The surface this binder covers has two neighbouring parts: an exposed strand, whose backbone offers hydrogen bonds, and a helix with the loop that leads into it. They belong to an amino-acid acetyltransferase from Actinomycetes, and our binder is a 71-residue miniprotein. Nothing here has been tested at the bench; every structure and every effect on binding is a model's prediction.

Here is the target: MATGRILRALPSWFGLEEAVRDYVGDASVLPSYLAVSGSATIGVALVRRHFPESAELHLIAVHPDARGSGAGTLLLNAVEEDLRCAGVRLLQVKTIGASYEHEGYAQTRGFYRARGFLPVAEMRGLVWDGPTLLLVKVIAPDP

And here is the starting binder: NQHIIDVEEAAKKVLGMLSEEDRKEFLEIMESGEGAEERAYKFLEDKFPDKSEDEINSMFLVLIIYYRQNQ

Predicted structure:
């Protein structure tokens, strides 16, 4: 419910209803993180575990009313802390690659780069017809 | 397997670590105009010298979100 509300408020990013419904279904089965302020859910992240050592940030989205508030960083910090405690070493994310020009996705890539995600590869046809940039962050082990 | 990050609860916990005088000063900083967020971050750093940069950043984030949601 909260996942669907947030994604439908971001049609320029999540304009395909079938994709929104897929994410909503994923939210019922994947580890999910909700940022809540008062009675409102203002952000969501979904995490997929692939191996004991490796996880994927499957979705991260912040409601437009909370944009620029730091909720995305709050969610990512929580995800990383949980993964670190679980012994995960690699966190990957797939985003739109730079060869597809779009200002909003350029800002998304900047968000990840500022938080220590490193580019690994750009691939076409992976999750859509265009370019996908695979980014990976190395998670420092628990002391 | 649903993890809730309750911003109000987290922000109130951070505020509870501050004296009443410090909480008032924090709010005054937040209302001080251009550069307020940088000054607020520095304020928290000064008040919690034993906390790591990551811990201060997390405390700062929940306070900023809380403040903005309650304007």
């Amino acid at each position: 419910m909260a996942t669907g509300r947030i994604l439908r408020a971001l049609p320029s990013w999540f304009g395909l209803e079938e994709a929104v419904r897929d994410y909503v279904g994923d939210a019922s089965v994947l580890p999910s993180y909700l940022a809540v302020s008062g009675s409102a859910t203002i952000g969501v992240a979904l995490v997929r575990r692939h191996f004991p050592e490796s996880a994927e940030l499957h979705l991260i989205a912040v409601h437009p009313d909370a944009r620029g508030s730091g909720a995305g960083t709050l969610l990512l910090n929580a995800v990383e802390e949980d993964l670190r405690c679980a012994g995960v070493r690699l966190l990957q994310v797939k985003t739109i690659g730079a060869s597809y020009e779009h200002e909003g996705y350029a800002q998304t890539r900047g968000f990840y780069r500022a938080r220590g995600f490193l580019p690994v590869a750009e691939m076409r046809g992976l999750v859509w017809d265009g370019p996908t940039l695979l980014l990976v962050k190395v998670i420092a082990p628990d002391p | 397997n649903q993890h809730i990050i309750d911003v109000e609860e987290a922000a109130k916990k951070v505020l509870g670590m501050l004296s009443e005088e410090d909480r008032k000063e924090f709010l005054e900083i937040m209302e001080s105009g251009e550069g307020a967020e940088e000054r607020a971050y520095k304020f928290l750093e000064d008040k919690f010298p034993d906390k790591s940069e990551d811990e201060i950043n997390s405390m700062f984030l929940v306070l900023i979100i809380y403040y903005r949601q309650n304007q």

The binder's opening strand pairs with the target's Ser32, Leu34 and Val36, while its fourth helix lies against the target's Ser69, Thr73 and Leu74. Each trial alters the best design so far, which I'll call the template.

We begin with Asn1Ser + Ile4Arg + Lys13Arg + Ile65Met, which is predicted to be detrimental to binding. In the template, Ile4 rests on the target's Leu34 and Val36, and Ile65 on its Ser69 and Leu74. The variant cannot be placed reliably, so we can't tell what becomes of those contacts.

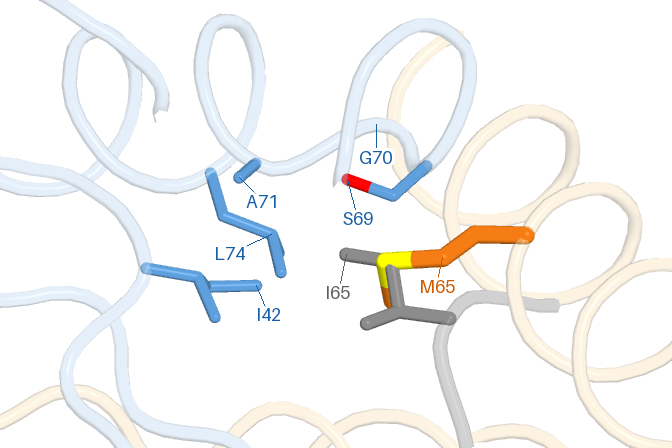
Ile65Met near the target's Ser69 and Leu74, with the old side chain gray, the new one orange and target residues blue. In every panel, a dashed line is a polar contact in that particular model; the text counts only contacts that most of the models share.

With Leu61Met + Ile64Leu + Arg68Glu, the modelled interaction is undermined. Arg68 had hydrogen-bonded to the backbone of the target's Gly68 and Ser69. Glutamate cannot donate such bonds, which may matter, though the variant's position is uncertain.

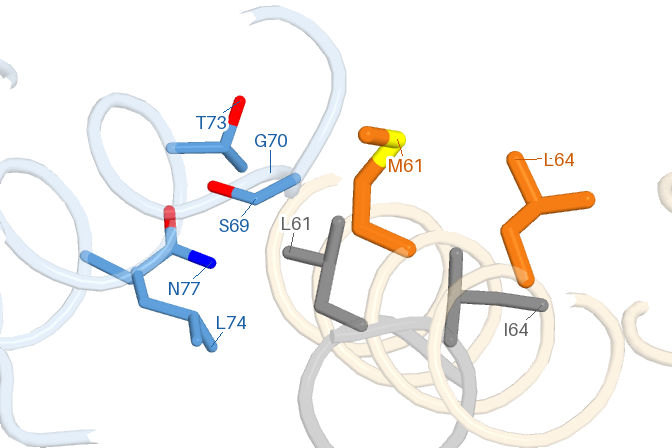
Leu61Met and Ile64Leu beside the target's Ser69, Thr73 and Leu74.

A quick look at Ile5Tyr + Glu8Leu + Leu61Ala + Gln69Ser: it seems neutral for predicted binding. Tyr5 keeps the strand pairing but, of the target's Leu74, Leu75 and Ala78, touches only Leu74. Leu8 gives up a hydrogen bond to the target's Gly38, while the binder's Ser58 gains one to the target's Asn77. Perhaps gains and losses cancel. We keep the template.

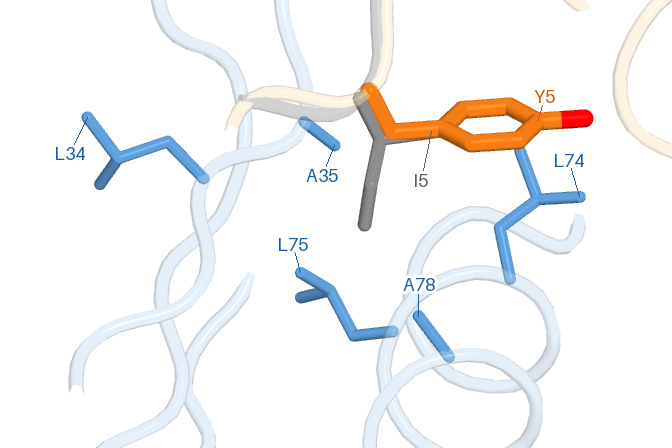
Ile5Tyr among the target's Leu74, Leu75 and Ala78.

Applied to this binder, Asp6Ser + Glu8Asp + Arg68Ile is expected to harm binding. Glu8 and Arg68 both reached the target's backbone, which a shorter acid may miss and an isoleucine side chain cannot hydrogen-bond to. No dependable structure emerges to check that.

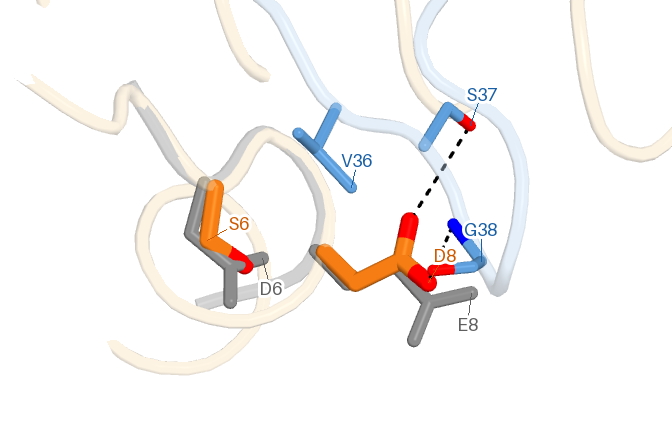
Glu8Asp and Asp6Ser by the target's Val36, Ser37 and Gly38.

Under Gln2Asn + His3Phe + Glu8Leu + Gln69His, the predicted interaction weakens. Gln2 and His3 lay against the target's Leu34 and Tyr33, but the variant finds no convincing placement. Glu8Leu also appeared in the neutral trial, so I wouldn't single it out.

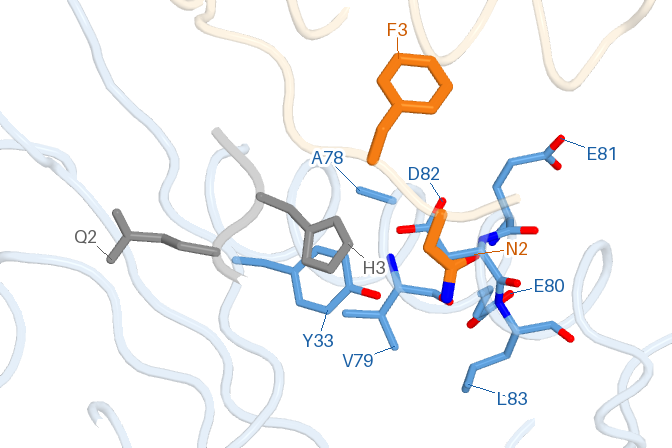
His3Phe and Gln2Asn, overlaid on the earlier pose, with the target's Tyr33 and Asp82.

Next, Asn1Leu + Gln2His + Gln69Asn seems to hurt computed binding. These positions touched the target's Ser32, Leu34 and Ser37, respectively. With the new arrangement unresolved, the contacts offer no explanation.

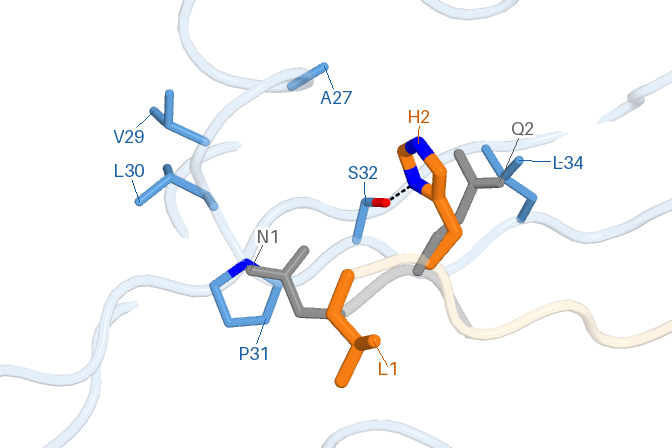
Asn1Leu and Gln2His near the target's Pro31, Ser32 and Leu34.

Asn1Arg + Leu61Arg + Ile65Thr is predicted to be neutral for binding. Arg1 keeps the backbone bond to the target's Ser32, and Thr65 trades the target's Leu74 for Gly70. Arg61 still touches the target's Thr73 but brings positive charge near its Arg115. The binder shifts, and a new bond from Glu8 to the target's Ser37 may compensate. The template stays.

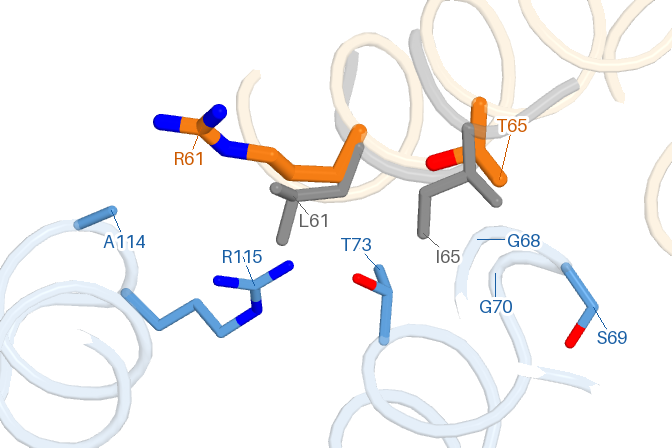
Ile65Thr and Leu61Arg near the target's Ser69, Thr73 and Arg115, with the old binder overlaid on the new pose.

With Ile5Tyr + Glu8Tyr + Asn57Tyr, the modelled interaction suffers. Ile5 had nestled against the target's helix, Glu8 bonded to its Gly38, and Asn57 grazed its Thr73 and Asn77. Three large rings may be too much bulk, though we have no trustworthy pose to show it.

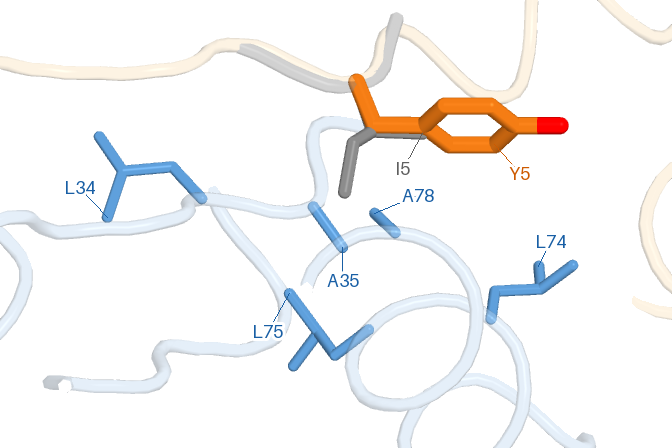
Ile5Tyr between the target's Leu34, Leu74 and Ala78.

Now Ile4Glu + Glu21Lys + Val62Ile + Gln69Glu, which seems to hurt predicted binding. An acid may be a poor match for the target's Leu34 and Val36, where Ile4 sat, and Ile62 adds bulk where valine met the target's Leu74. Again, the placement is in doubt.

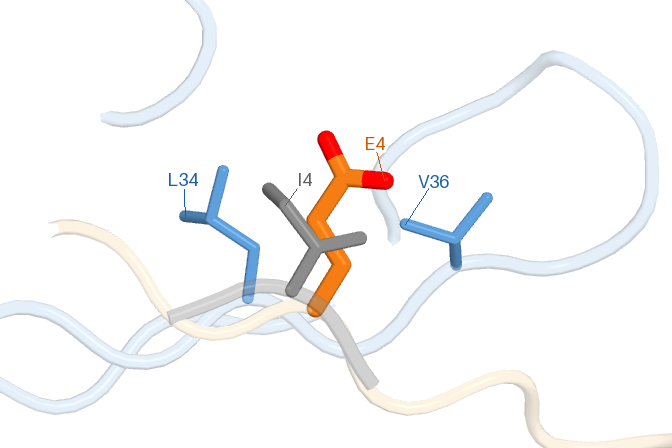
Ile4Glu over the target's Leu34 and Val36.

Gln2Met + Val7Glu + Gln69Ile is predicted to be very detrimental to binding. Val7 sat snugly on the target's Val36 and Ser37, where the strand pairing ends. Burying a charge there could be costly, but the model settles on no clear complex.

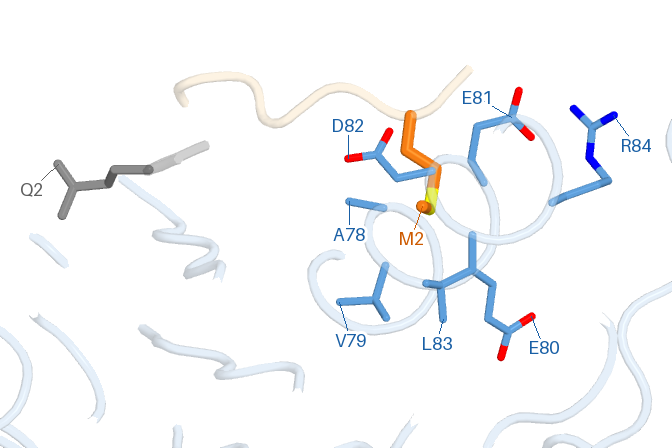
Gln2Met, overlaid on the earlier pose, with the target's Glu81, Asp82 and Leu83.

With Gln2Lys + Ile4Arg + Asp54Asn + Glu55Arg, the predicted interaction is greatly reinforced. Lys2 and Arg4 actually do less packing, leaving the target's Leu34, and Arg55 has no lasting partner. But Asn54 now brushes the target's Asn77 and Glu80, while the binder's Asn57 and Glu8 gain hydrogen bonds to the target's Asn77 and Ser37. All four substitutions make the binder more positive, and removing an acid near the target's Glu80 may relieve repulsion. None is tested alone, and all four enter the new template.

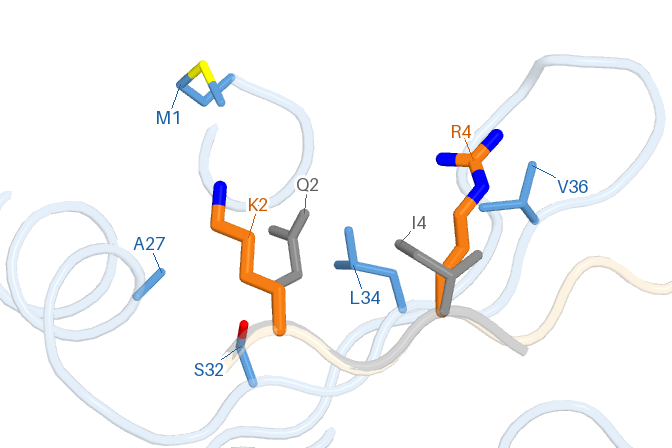
Ile4Arg and Gln2Lys along the target's Ser32, Leu34 and Val36.

On to Arg4Gln + Asn57Asp + Val62Ile: it seems to hurt computed binding badly. Gln4 and Ile62 keep their partners, while Asp57 swaps the hydrogen bond to the target's Asn77 for a salt bridge with its Arg115. The binder's Ile5 also loses the target's Leu75. A new salt bridge is no guarantee of a better design.

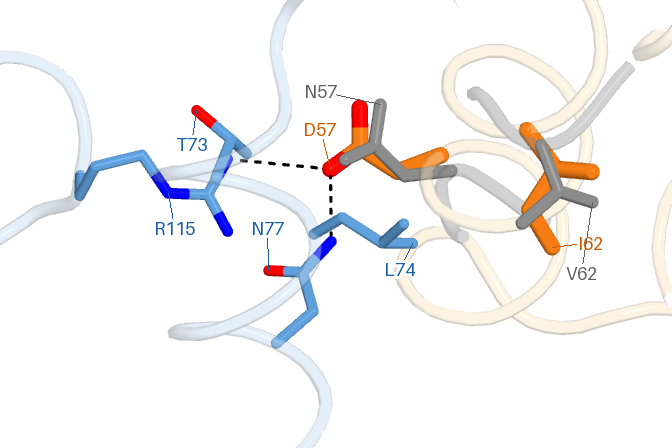
Asn57Asp and Val62Ile facing the target's Leu74, Asn77 and Arg115.

Applied to this template, Asn1Gly + Arg4Val + Asn54Asp + Val62Ile is expected to be highly detrimental to binding. Asn1 had touched the target's Pro31, and glycine has no side chain to offer. Asp54 restores an acid near the target's Glu80, a plausible liability, although the pose is too uncertain to say.

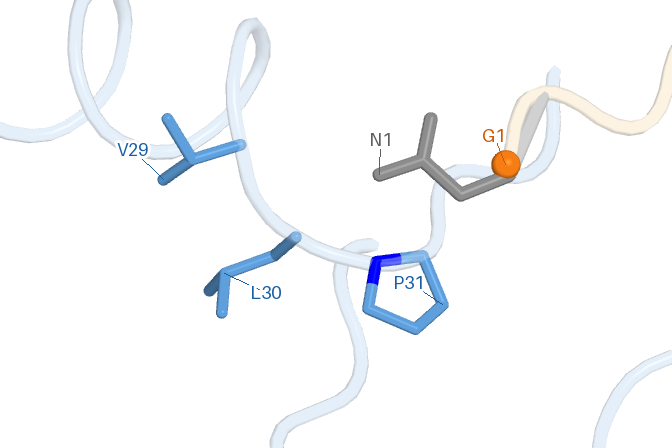
Asn1Gly beside the target's Val29, Leu30 and Pro31.

Through Asn1Ser + Asn57Glu + Ile65Met, the modelled interaction is reinforced. Ser1 keeps the backbone bond to the target's Ser32, and Met65 stays on its Ser69. Glu57 lies across the target's Thr73, hydrogen-bonds to its Asn77 and forms a salt bridge with its Arg115. Glutamate's extra carbon apparently lets it span partners that aspartate could not hold together. The binder's Asn54 also gains a backbone bond with the target's Asn77. Notice that Ser1 and Met65, like Arg4, were in our unfavorable first trial, so context matters. This becomes the template.

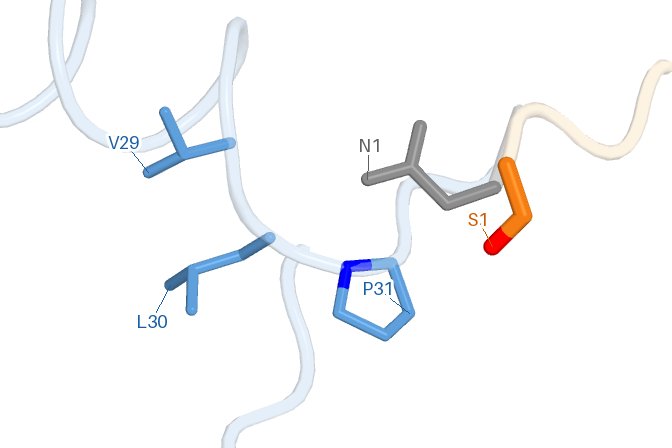
Asn1Ser next to the target's Val29, Leu30 and Pro31.

Take Val7Phe + Glu8Ser + Asn54Leu: it seems to hurt predicted binding severely. Phe7 finds new packing on the target's Ile42, Ala71 and Leu74. However, Ser8 lets go of the target's Ser37 and Gly38, and Leu54 touches its Asn77 and Glu80 without the former hydrogen bonds. The added hydrophobic contact apparently cannot cover the polar losses.

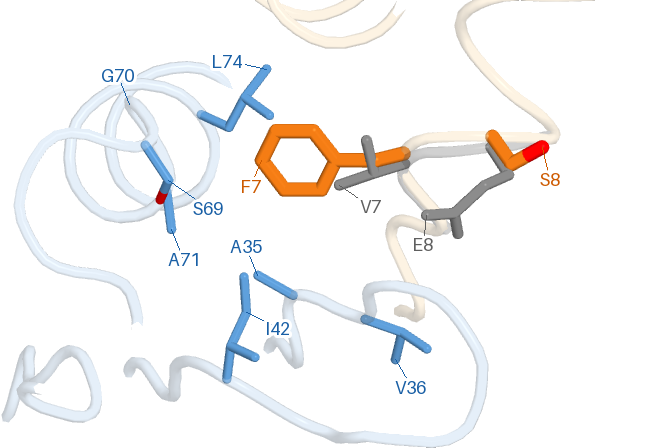
Val7Phe and Glu8Ser near the target's Val36, Ile42, Ala71 and Leu74.

Arg4Ile + Asn54Asp + Glu57Asp + Met65Ile is predicted to be strongly detrimental to binding. Ile4 and Ile65 still pack on the target, but Asp54 disengages, perhaps repelled by the target's Glu80. Asp57 holds the target's Asn77 and loses its Thr73 and Arg115, again suggesting that aspartate is too short.

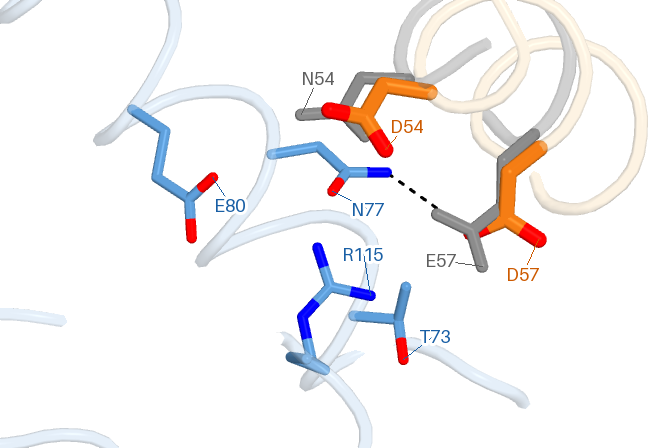
Glu57Asp and Asn54Asp opposite the target's Thr73, Asn77, Glu80 and Arg115.

With Asp6Ile + Asn54Tyr + Glu57Gln + Met65His, the computed interaction is sharply undermined. Tyr54 reaches the target's Thr73, Asn77 and Arg115 but leaves its Glu80, and His65 gains a bond to its Ser37. Gln57 loses all steady contact, perhaps because it lacks the charge, or because the tyrosine takes its place.

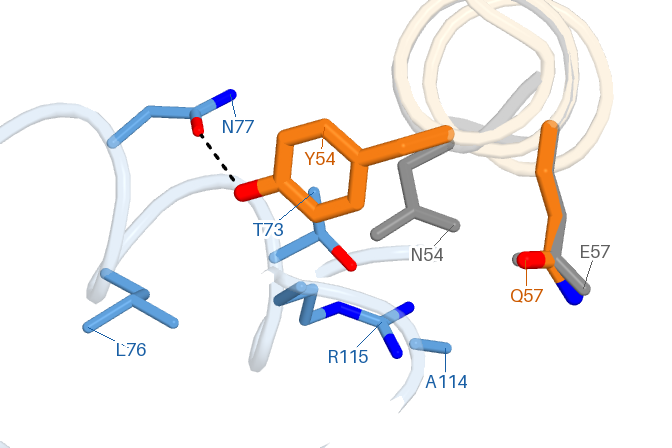
Asn54Tyr and Glu57Gln by the target's Thr73, Asn77 and Arg115, with the old binder overlaid on the new pose.

A look at Arg4Lys + Asp6Asn + Glu57Met + Ser58Gly: it seems to do great harm to predicted binding. Glu57 and Ser58 both hydrogen-bonded to the target's Asn77. Neither replacement side chain is suited to that job, and glycine may loosen the helix, but there is no reliable complex to inspect.

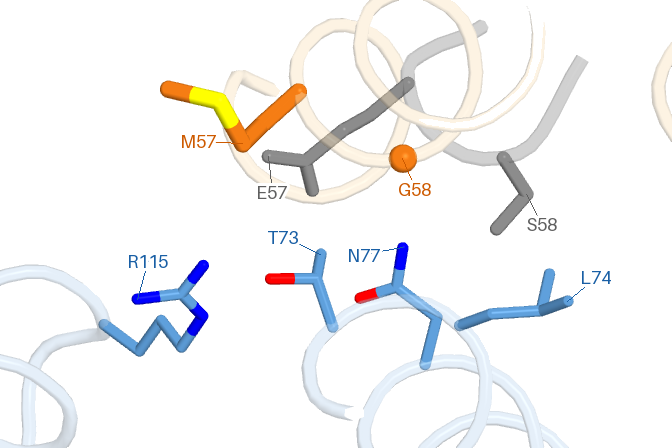
Glu57Met and Ser58Gly near the target's Thr73, Asn77 and Arg115.

His3Val + Ile5Met + Leu61Ser is expected to be markedly detrimental to binding. The strand pairing survives, and Met5 even adds contact with the target's Ala78. But Val3 loses histidine's hydrogen bond to the target's Asp82, and Ser61 gives up the target's Thr73 and Leu74 while bonding to its Gly70 backbone. Side chains seem to matter even when the backbone pairing holds.

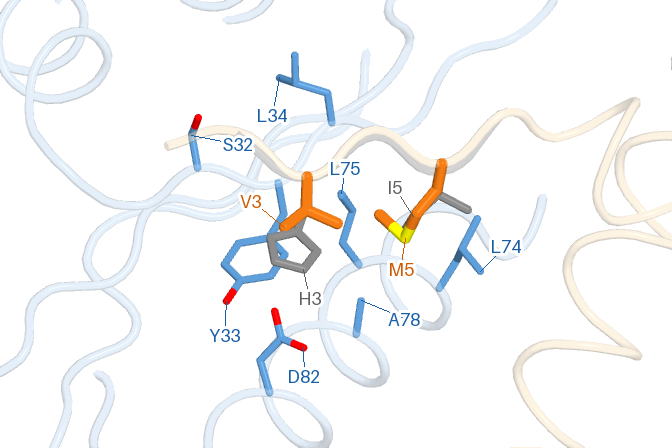
Ile5Met and His3Val against the target's Tyr33, Leu74, Leu75 and Asp82.

The best design, then, carries Asn1Ser + Gln2Lys + Ile4Arg + Asp54Asn + Glu55Arg + Asn57Glu + Ile65Met. It is predicted to bind far better than the start, with a confidently modelled interface.

Its sequence is: SKHRIDVEEAAKKVLGMLSEEDRKEFLEIMESGEGAEERAYKFLEDKFPDKSENRIESMFLVLIMYYRQNQ

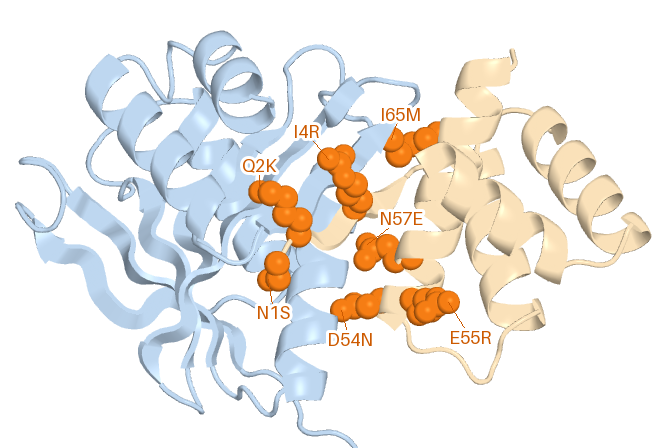
The final complex, with the target pale blue, the binder pale orange and the changed side chains as orange spheres.

So what does this target want? The predictions favor a strand whose positions 1, 3, 5 and 7 pair with the target's Ser32, Leu34 and Val36. Along it, they favor histidine at 3 for the target's Asp82, a hydrophobe at 5 for its Leu74 and Leu75, and a compact valine at 7, followed by glutamate at 8 for its Ser37 and Gly38.

On the binder's helix, they favor hydrophobic side chains at 61, 62 and 65 over the target's Ser69 to Leu74, and glutamine at 69 for its Ser37. Around the target's Asn77, they favor a polar cluster: neutral Asn54, which also meets the target's Glu80, a long acidic Glu57 reaching its Arg115, and Ser58.

They lean against an acid at 54, a shorter or uncharged residue replacing Glu57, and trading that cluster's hydrogen bonds for bulk. Since every substitution came with others, these preferences remain inferences.